# Nanobody design against S-adenosylmethionine decarboxylase

The target is the S-adenosylmethionine decarboxylase proenzyme from Pseudomonadota, the precursor of an enzyme of polyamine synthesis. Its site comprises a helix, the following loop and neighbouring strands.

Target sequence: MSTPPRHPHGRHLLLDLAGIVPARLTDPAQLEAALRDAARLAGATVLSAHFHHFGEGGGVTGVLLLSESHISIHTWPEHGFAAVDIFMCGGTRPERAAESIAAALEAGHARQHDMPRGKRPDGAGDGA

Starting nanobody: DVQLVESGGGLVQPGGSLRLSCAASESISNIKYLAWYRQGPGEQRELVAVITDDGITRYADSVKGRFTISRDNAKNMVYLLMSNLRPEDTAVYYCNRTALGPWGQGTQVTVSS

Predicted structure:
Amino acid sequence: MSTPPRHPHGRHLLLDLAGIVPARLTDPAQLEAALRDAARLAGATVLSAHFHHFGEGGGVTGVLLLSESHISIHTWPEHGFAAVDIFMCGGTRPERAAESIAAALEAGHARQHDMPRGKRPDGAGDGA
Amino acid sequence: DVQLVESGGGLVQPGGSLRLSCAASESISNIKYLAWYRQGPGEQRELVAVITDDGITRYADSVKGRFTISRDNAKNMVYLLMSNLRPEDTAVYYCNRTALGPWGQGTQVTVSS
Repeated sequence: MSTPPRHPHGRHLLLDLAGIVPARLTDPAQLEAALRDAARLAGATVLSAHFHHFGEGGGVTGVLLLSESHISIHTWPEHGFAAVDIFMCGGTRPERAAESIAAALEAGHARQHDMPRGKRPDGAGDGA
Repeated sequence: DVQLVESGGGLVQPGGSLRLSCAASESISNIKYLAWYRQGPGEQRELVAVITDDGITRYADSVKGRFTISRDNAKNMVYLLMSNLRPEDTAVYYCNRTALGPWGQGTQVTVSS
């Protein structure tokens, strides 16, 4: 483990994925495997996972807990759509996780927002 | 980041064949997913084929049995062999490891008699 930064520092990637064949969005084990692979590619360490399937033909919602924060996913097979939330701190490559998940789900279209996290609203630690 | 540059497009007759190439600026041995996408006139970009680092391939229904994706890790190349081409295969073809971009210039394939 490298020296942590003086204050919290992370990136939060919000990923909208579309054009996904519904069958790729209904299996919690397959989705968990995709998120675990993504975490490894980003340099993150998996602690635990929890995935819930909403029944026959229904989507999946799930979270992968990481030493470096988390990855979450929610799928809508009826819309060929998945929303993914990748929050990772120091030393990781969260963009690699985003690329991997979009590829593993074979998404035809993807949109991403990339947000820095850790700037204190009270200004403490700025410029230190 | 790896740069991917597409080439090999051209004008071809229906029923013809063409091989597209994608040259990577770095080793692709550790890149798990590599894929071809295409965008026809007035259409949205679509996934055509994907290949994993252990050789598993998948194809869009519209190209199954006609297109073959492959990778040559020693040469840092990805290929798309297109056979029995149809006018609806006319598109700019892009190589990427994800649908997120960034996108290269692509390579134009035009299928016309």

Numbering runs sequentially along each chain, without an antibody scheme. All structures and binding changes here are computed, not measured. Each candidate is compared with the baseline, the best design so far.

## 1. Asn30 to Gly and Tyr33 to His

When Asn30 to Gly and Tyr33 to His are introduced in CDR1, the predicted complex is tighter. Position 30 makes no lasting contact either way, and His33 rests on target Ala103 and Ala104 as tyrosine does. Binder Thr98 loses a hydrogen bond to the target Glu99 backbone, so the contacts leave the gain unexplained. Both substitutions enter the baseline.

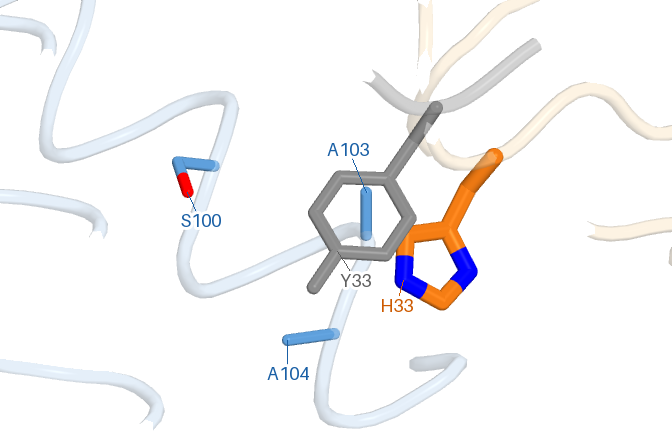
Tyr33 to His beside target Ser100, Ala103 and Ala104, with the old side chain gray, the new one orange and target residues blue. The close-ups each come from a single predicted structure, whose polar contacts are dashed; the text counts only contacts that most of the models share.

## 2. Arg58 to Lys and Leu100 to Asp

Pairing Arg58 to Lys in CDR2 with Leu100 to Asp in CDR3 greatly weakens predicted binding, and no reliable pose emerges. In the baseline, Arg58 forms a salt bridge with target Glu106, while Leu100 lies against target Leu15, Ala98, Glu99, Ala102 and Ala110. A carboxylate probably suits that largely nonpolar patch poorly, though the lysine may contribute.

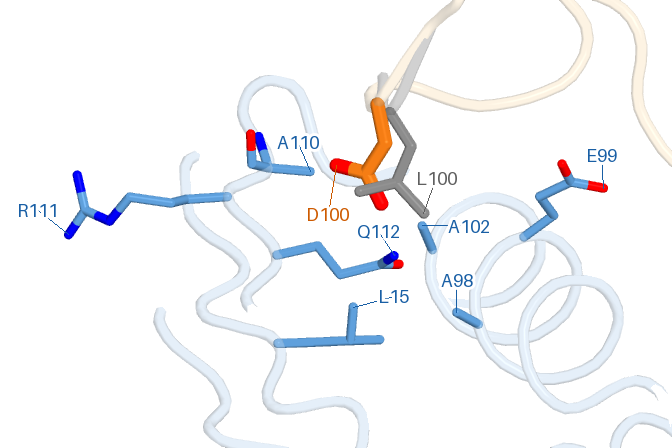
Leu100 to Asp, overlaid on the earlier pose, near target Leu15, Ala98, Glu99 and Ala102.

## 3. Leu100 to Ile

Under Leu100 to Ile, the modelled interface becomes neither clearly stronger nor weaker. Isoleucine touches the same target residues, suggesting that the patch accepts either aliphatic shape. The baseline keeps leucine.

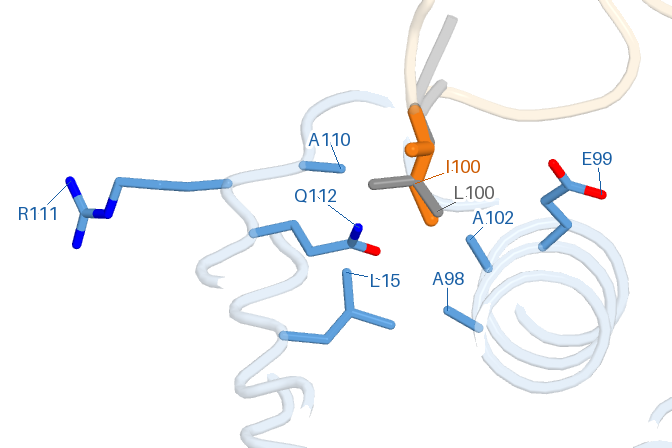
Leu100 to Ile among target Leu15, Ala98, Ala102 and Ala110.

## 4. Lys32 to Ser and Leu100 to Ile

Compared with the baseline, the binder carrying Lys32 to Ser and Leu100 to Ile shows a predicted gain in affinity. Lys32 pairs with target Asp37 but sits near the like-charged Arg40. With serine the pose shifts: Ser32 meets target Arg96 and hydrogen-bonds to target Glu99 through both backbone and side chain. The binder's His33 backbone also bonds to Glu99, and Ile100 trades target Ala110 for Gln112.

Since isoleucine alone is neutral, the small polar serine probably drives the gain. Both substitutions are carried forward.

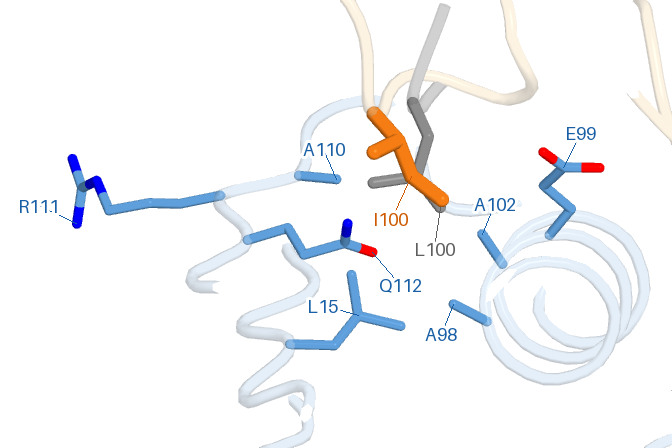
Leu100 to Ile with target Leu15, Ala98, Ala102 and Gln112.

## 5. His33 to Arg

With His33 to Arg, the binder ends up binding worse in the prediction. His33 lies against target Glu99 and Ser100, whereas arginine forms a salt bridge with target Glu106, close to the positive Arg24. The pose moves and binder Ser32 loses its hydrogen bonds, which the new bridge apparently cannot repay. His33 stays.

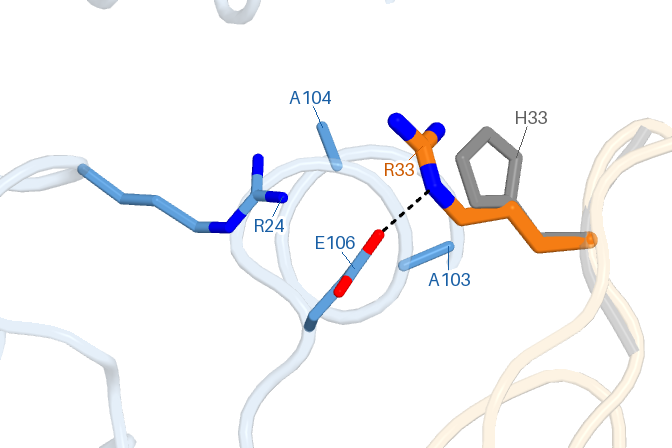
His33 to Arg near target Arg24 and Glu106, with the old binder overlaid on the new pose.

## 6. His33 to Tyr and Ile100 to Leu

When His33 to Tyr and Ile100 to Leu are introduced, the predicted complex is far weaker, with no dependable pose. Both residues are accommodated in the starting design, so context matters. Tyrosine may be too large where His33 now meets target Glu99 and Ser100, but its effect cannot be separated from leucine's. Neither is kept.

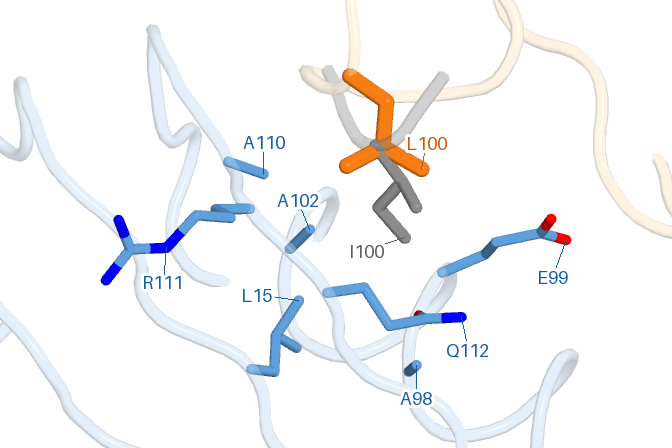
Ile100 to Leu beside target Leu15, Ala98, Ala102 and Gln112.

## 7. Ser32 to His and His33 to Lys

Combining Ser32 to His with His33 to Lys has little effect on predicted binding. The pose shifts, position 32 loses its contacts, and binder Asp53 gives up its salt bridge to target Arg96. Lys33 pairs with target Glu106 and, unlike Arg33, hydrogen-bonds to the target backbone at Ala103 and Ala104, which may offset the losses. The baseline stands.

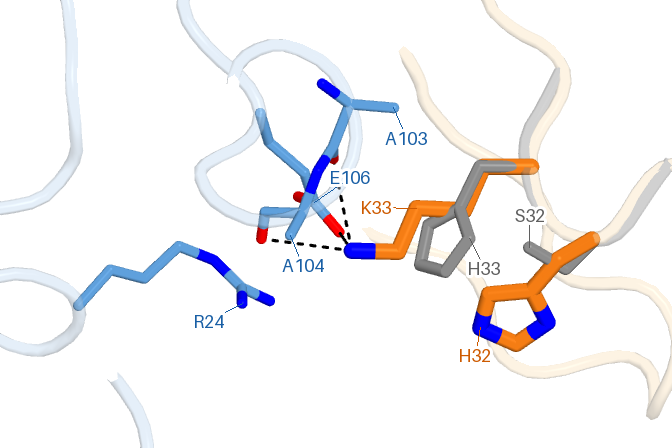
Ser32 to His and His33 to Lys, with target Arg24, Ala103, Ala104 and Glu106, and the old binder overlaid on the new pose.

## 8. Arg97 to Ile

Under Arg97 to Ile in CDR3, the modelled interface becomes weaker. Arginine forms a salt bridge with target Glu99, while the uncharged isoleucine only grazes target Ala103. The pose shifts and binder Ser32 loses its bonds too, suggesting that Arg97 helps hold the arrangement around Glu99. Arginine is retained.

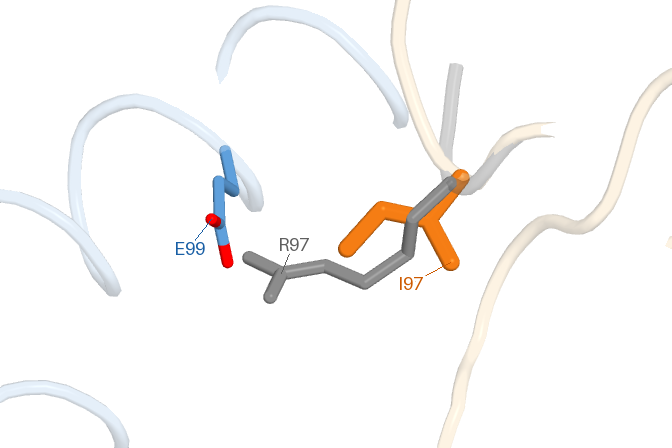
Arg97 to Ile at target Glu99, with the old binder overlaid on the new pose.

## 9. Asp53 to Tyr and Thr98 to Asp

Relative to the baseline, the binder carrying Asp53 to Tyr in CDR2 and Thr98 to Asp in CDR3 shows essentially no change in predicted affinity. Position 53 loses its bridge to target Arg96, and position 98 swaps a hydrogen bond to the target Glu99 backbone for packing against Glu99, Ala102 and Ala103. In the shifted pose, binder Ser32 disengages, but binder His33 and Val50 reach target Glu106, perhaps compensating. Neither substitution is adopted.

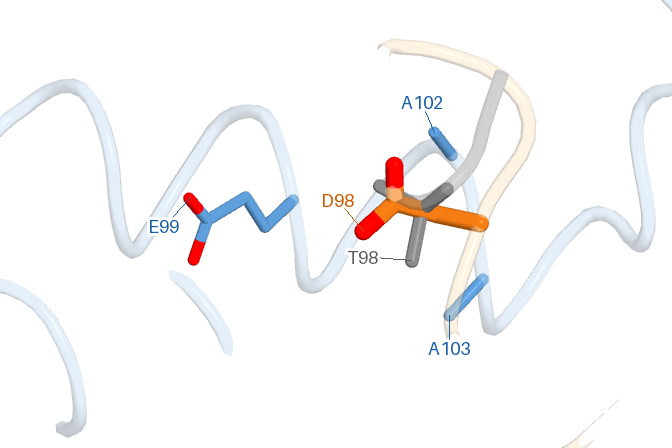
Thr98 to Asp beside target Glu99, Ala102 and Ala103.

## 10. Val50 to Tyr and Asp53 to Ser

With Val50 to Tyr and Asp53 to Ser in CDR2, the binder is expected to bind much worse. Tyr50 touches target Ala103 as valine does, Ser53 cannot replace the bridge to target Arg96, and binder Arg58 loses its hydrogen bond to the Ala103 backbone. Candidates 7 and 9 lose that bridge without net cost, so crowding by tyrosine may contribute. The baseline is unchanged.

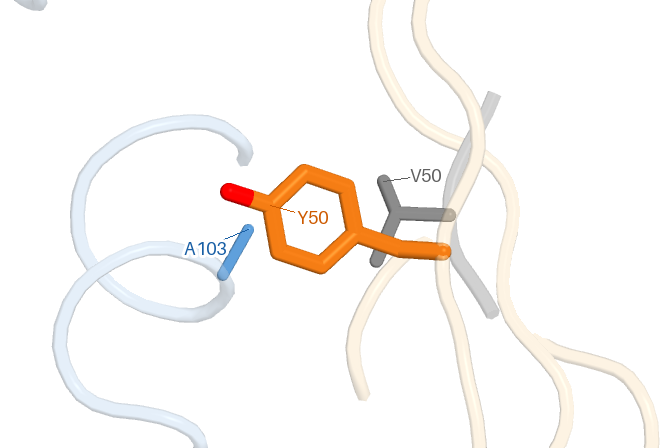
Val50 to Tyr against target Ala103.

## 11. Val50 to Lys and Arg97 to His

When Val50 to Lys and Arg97 to His are introduced, the predicted complex is much weaker and its pose uncertain. Lysine puts a charge where valine touches target Ala103, and the shorter, mostly neutral histidine is unlikely to maintain the bridge to target Glu99. Either could be responsible, and both are dropped.

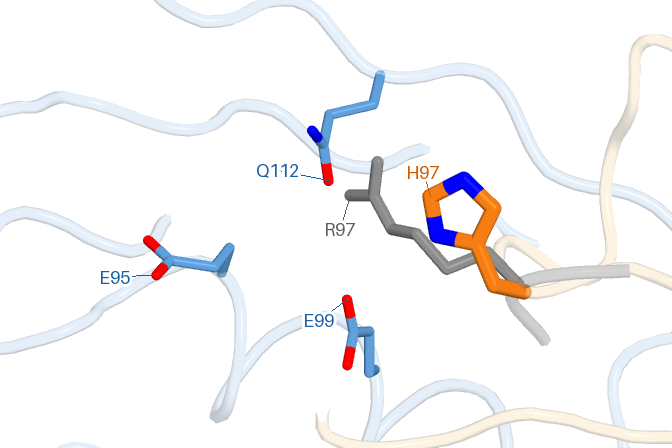
Arg97 to His, overlaid on the earlier pose, near target Glu95, Glu99 and Gln112.

## 12. Asp53 to Glu and Arg58 to Pro

Making Asp53 to Glu together with Arg58 to Pro sharply weakens predicted binding. Glu53 keeps the charge yet makes no lasting contact with target Arg96. Pro58 touches target Glu106 but supplies neither arginine's salt bridge nor its bond to the target Ala103 backbone. The pose moves and binder Ser32 disengages, so the accumulated polar losses are a plausible cause. The baseline holds.

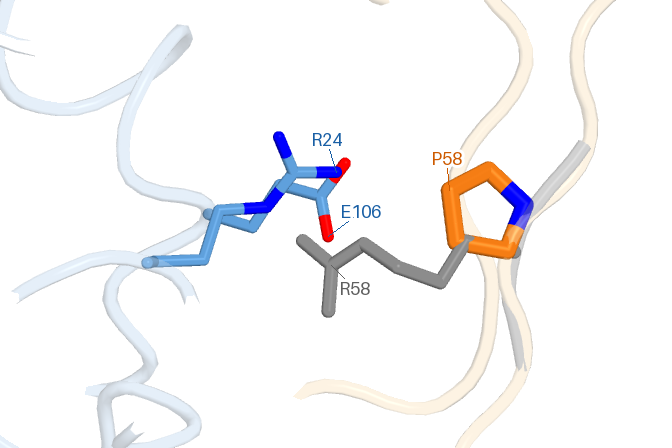
Arg58 to Pro near target Arg24 and Glu106, with the old binder overlaid on the new pose.

## 13. Ser32 to Thr and Thr98 to Ile

Under Ser32 to Thr and Thr98 to Ile, the modelled interface becomes far weaker, and no convincing pose is found. Both original residues hydrogen-bond to target Glu99, and both replacements are larger. Crowding there is possible, but neither substitution is isolated, and neither is kept.

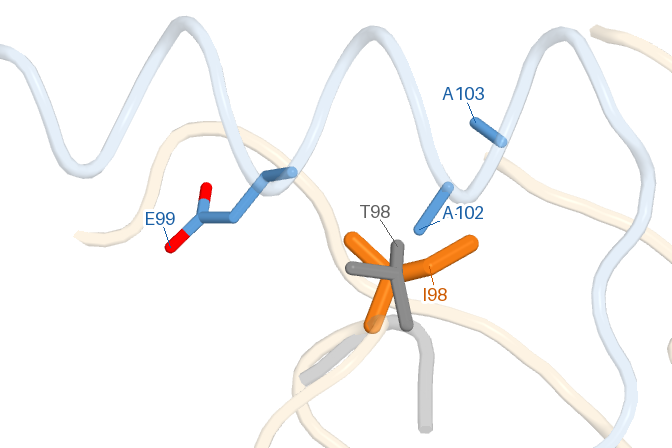
Thr98 to Ile with target Glu99, Ala102 and Ala103.

## 14. Arg58 to Lys and Ala99 to Lys

Against the baseline, the binder carrying Arg58 to Lys and Ala99 to Lys in CDR3 shows a large predicted loss of affinity, with no trustworthy pose. Binder Ala99 sits against target His109, where a long charged chain may not fit. Lys58, also present in candidate 2, may not reproduce arginine's grip on target Ala103 and Glu106. Both are set aside.

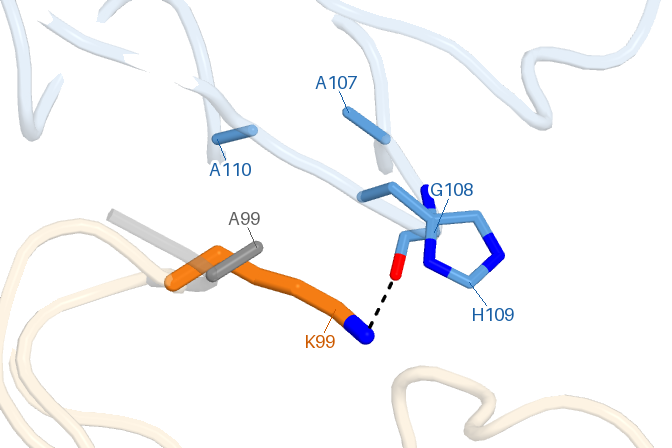
Ala99 to Lys beside target residues Ala107 to Ala110.

## 15. Thr98 to Val

With Thr98 to Val, the binder ends up binding better in the prediction. Replacing the hydroxyl with a methyl removes the hydrogen bond to the target Glu99 backbone and gives packing against target Glu99 and Ala102. Nonpolar contact at nearly unchanged size seems to suit this helix face. Valine is kept.

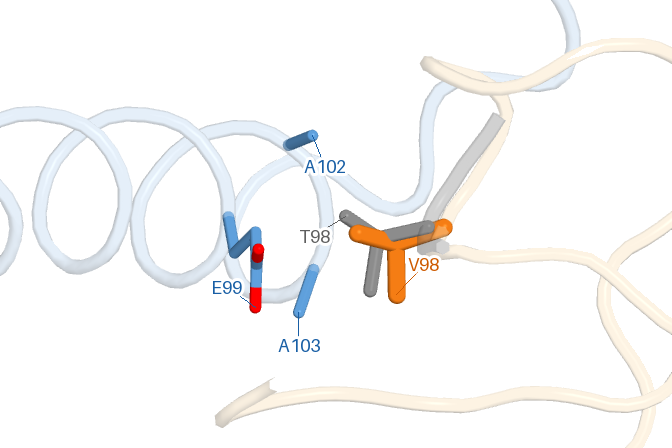
Thr98 to Val against target Glu99, Ala102 and Ala103.

## What the target wants

Candidate 15 is the best design, differing from the start by Gly30, Ser32, His33, Val98 and Ile100. Its predicted binding is far better than the starting nanobody's, with moderate confidence in the modelled interface.

Final nanobody: DVQLVESGGGLVQPGGSLRLSCAASESISGISHLAWYRQGPGEQRELVAVITDDGITRYADSVKGRFTISRDNAKNMVYLLMSNLRPEDTAVYYCNRVAIGPWGQGTQVTVSS

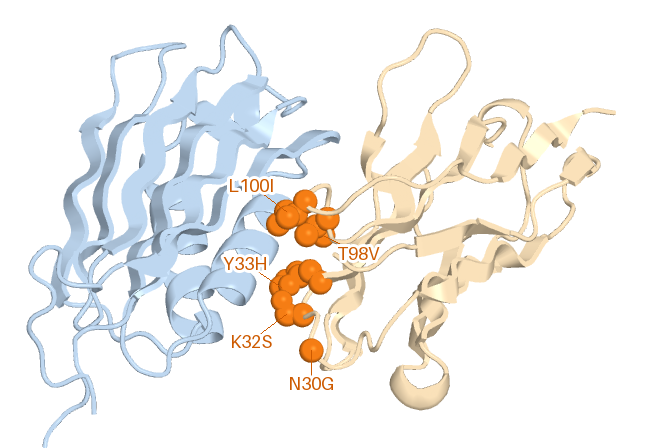
The final complex, with the target pale blue, the binder pale orange and side chains that differ from the start as orange spheres.

The predictions favor surrounding target Glu99 with polar partners: a small hydrogen-bonding Ser32, the His33 backbone and a positive Arg97. They also favor aliphatic CDR3 side chains, with Val98 on target Ala102 and Ile100 in the patch around target Leu15 and Ala98, while the small binder Ala99 meets target His109. At the edges, binder Arg58 pairs with target Glu106 and binder Asp53 with target Arg96, although the latter bridge can be lost without net cost in other poses.

Arginine at binder position 33 and isoleucine at 97 are disfavored on their own. Evidence from paired substitutions also cautions against charge at 100, bulky or charged residues at 50 and 99, and replacing Arg58.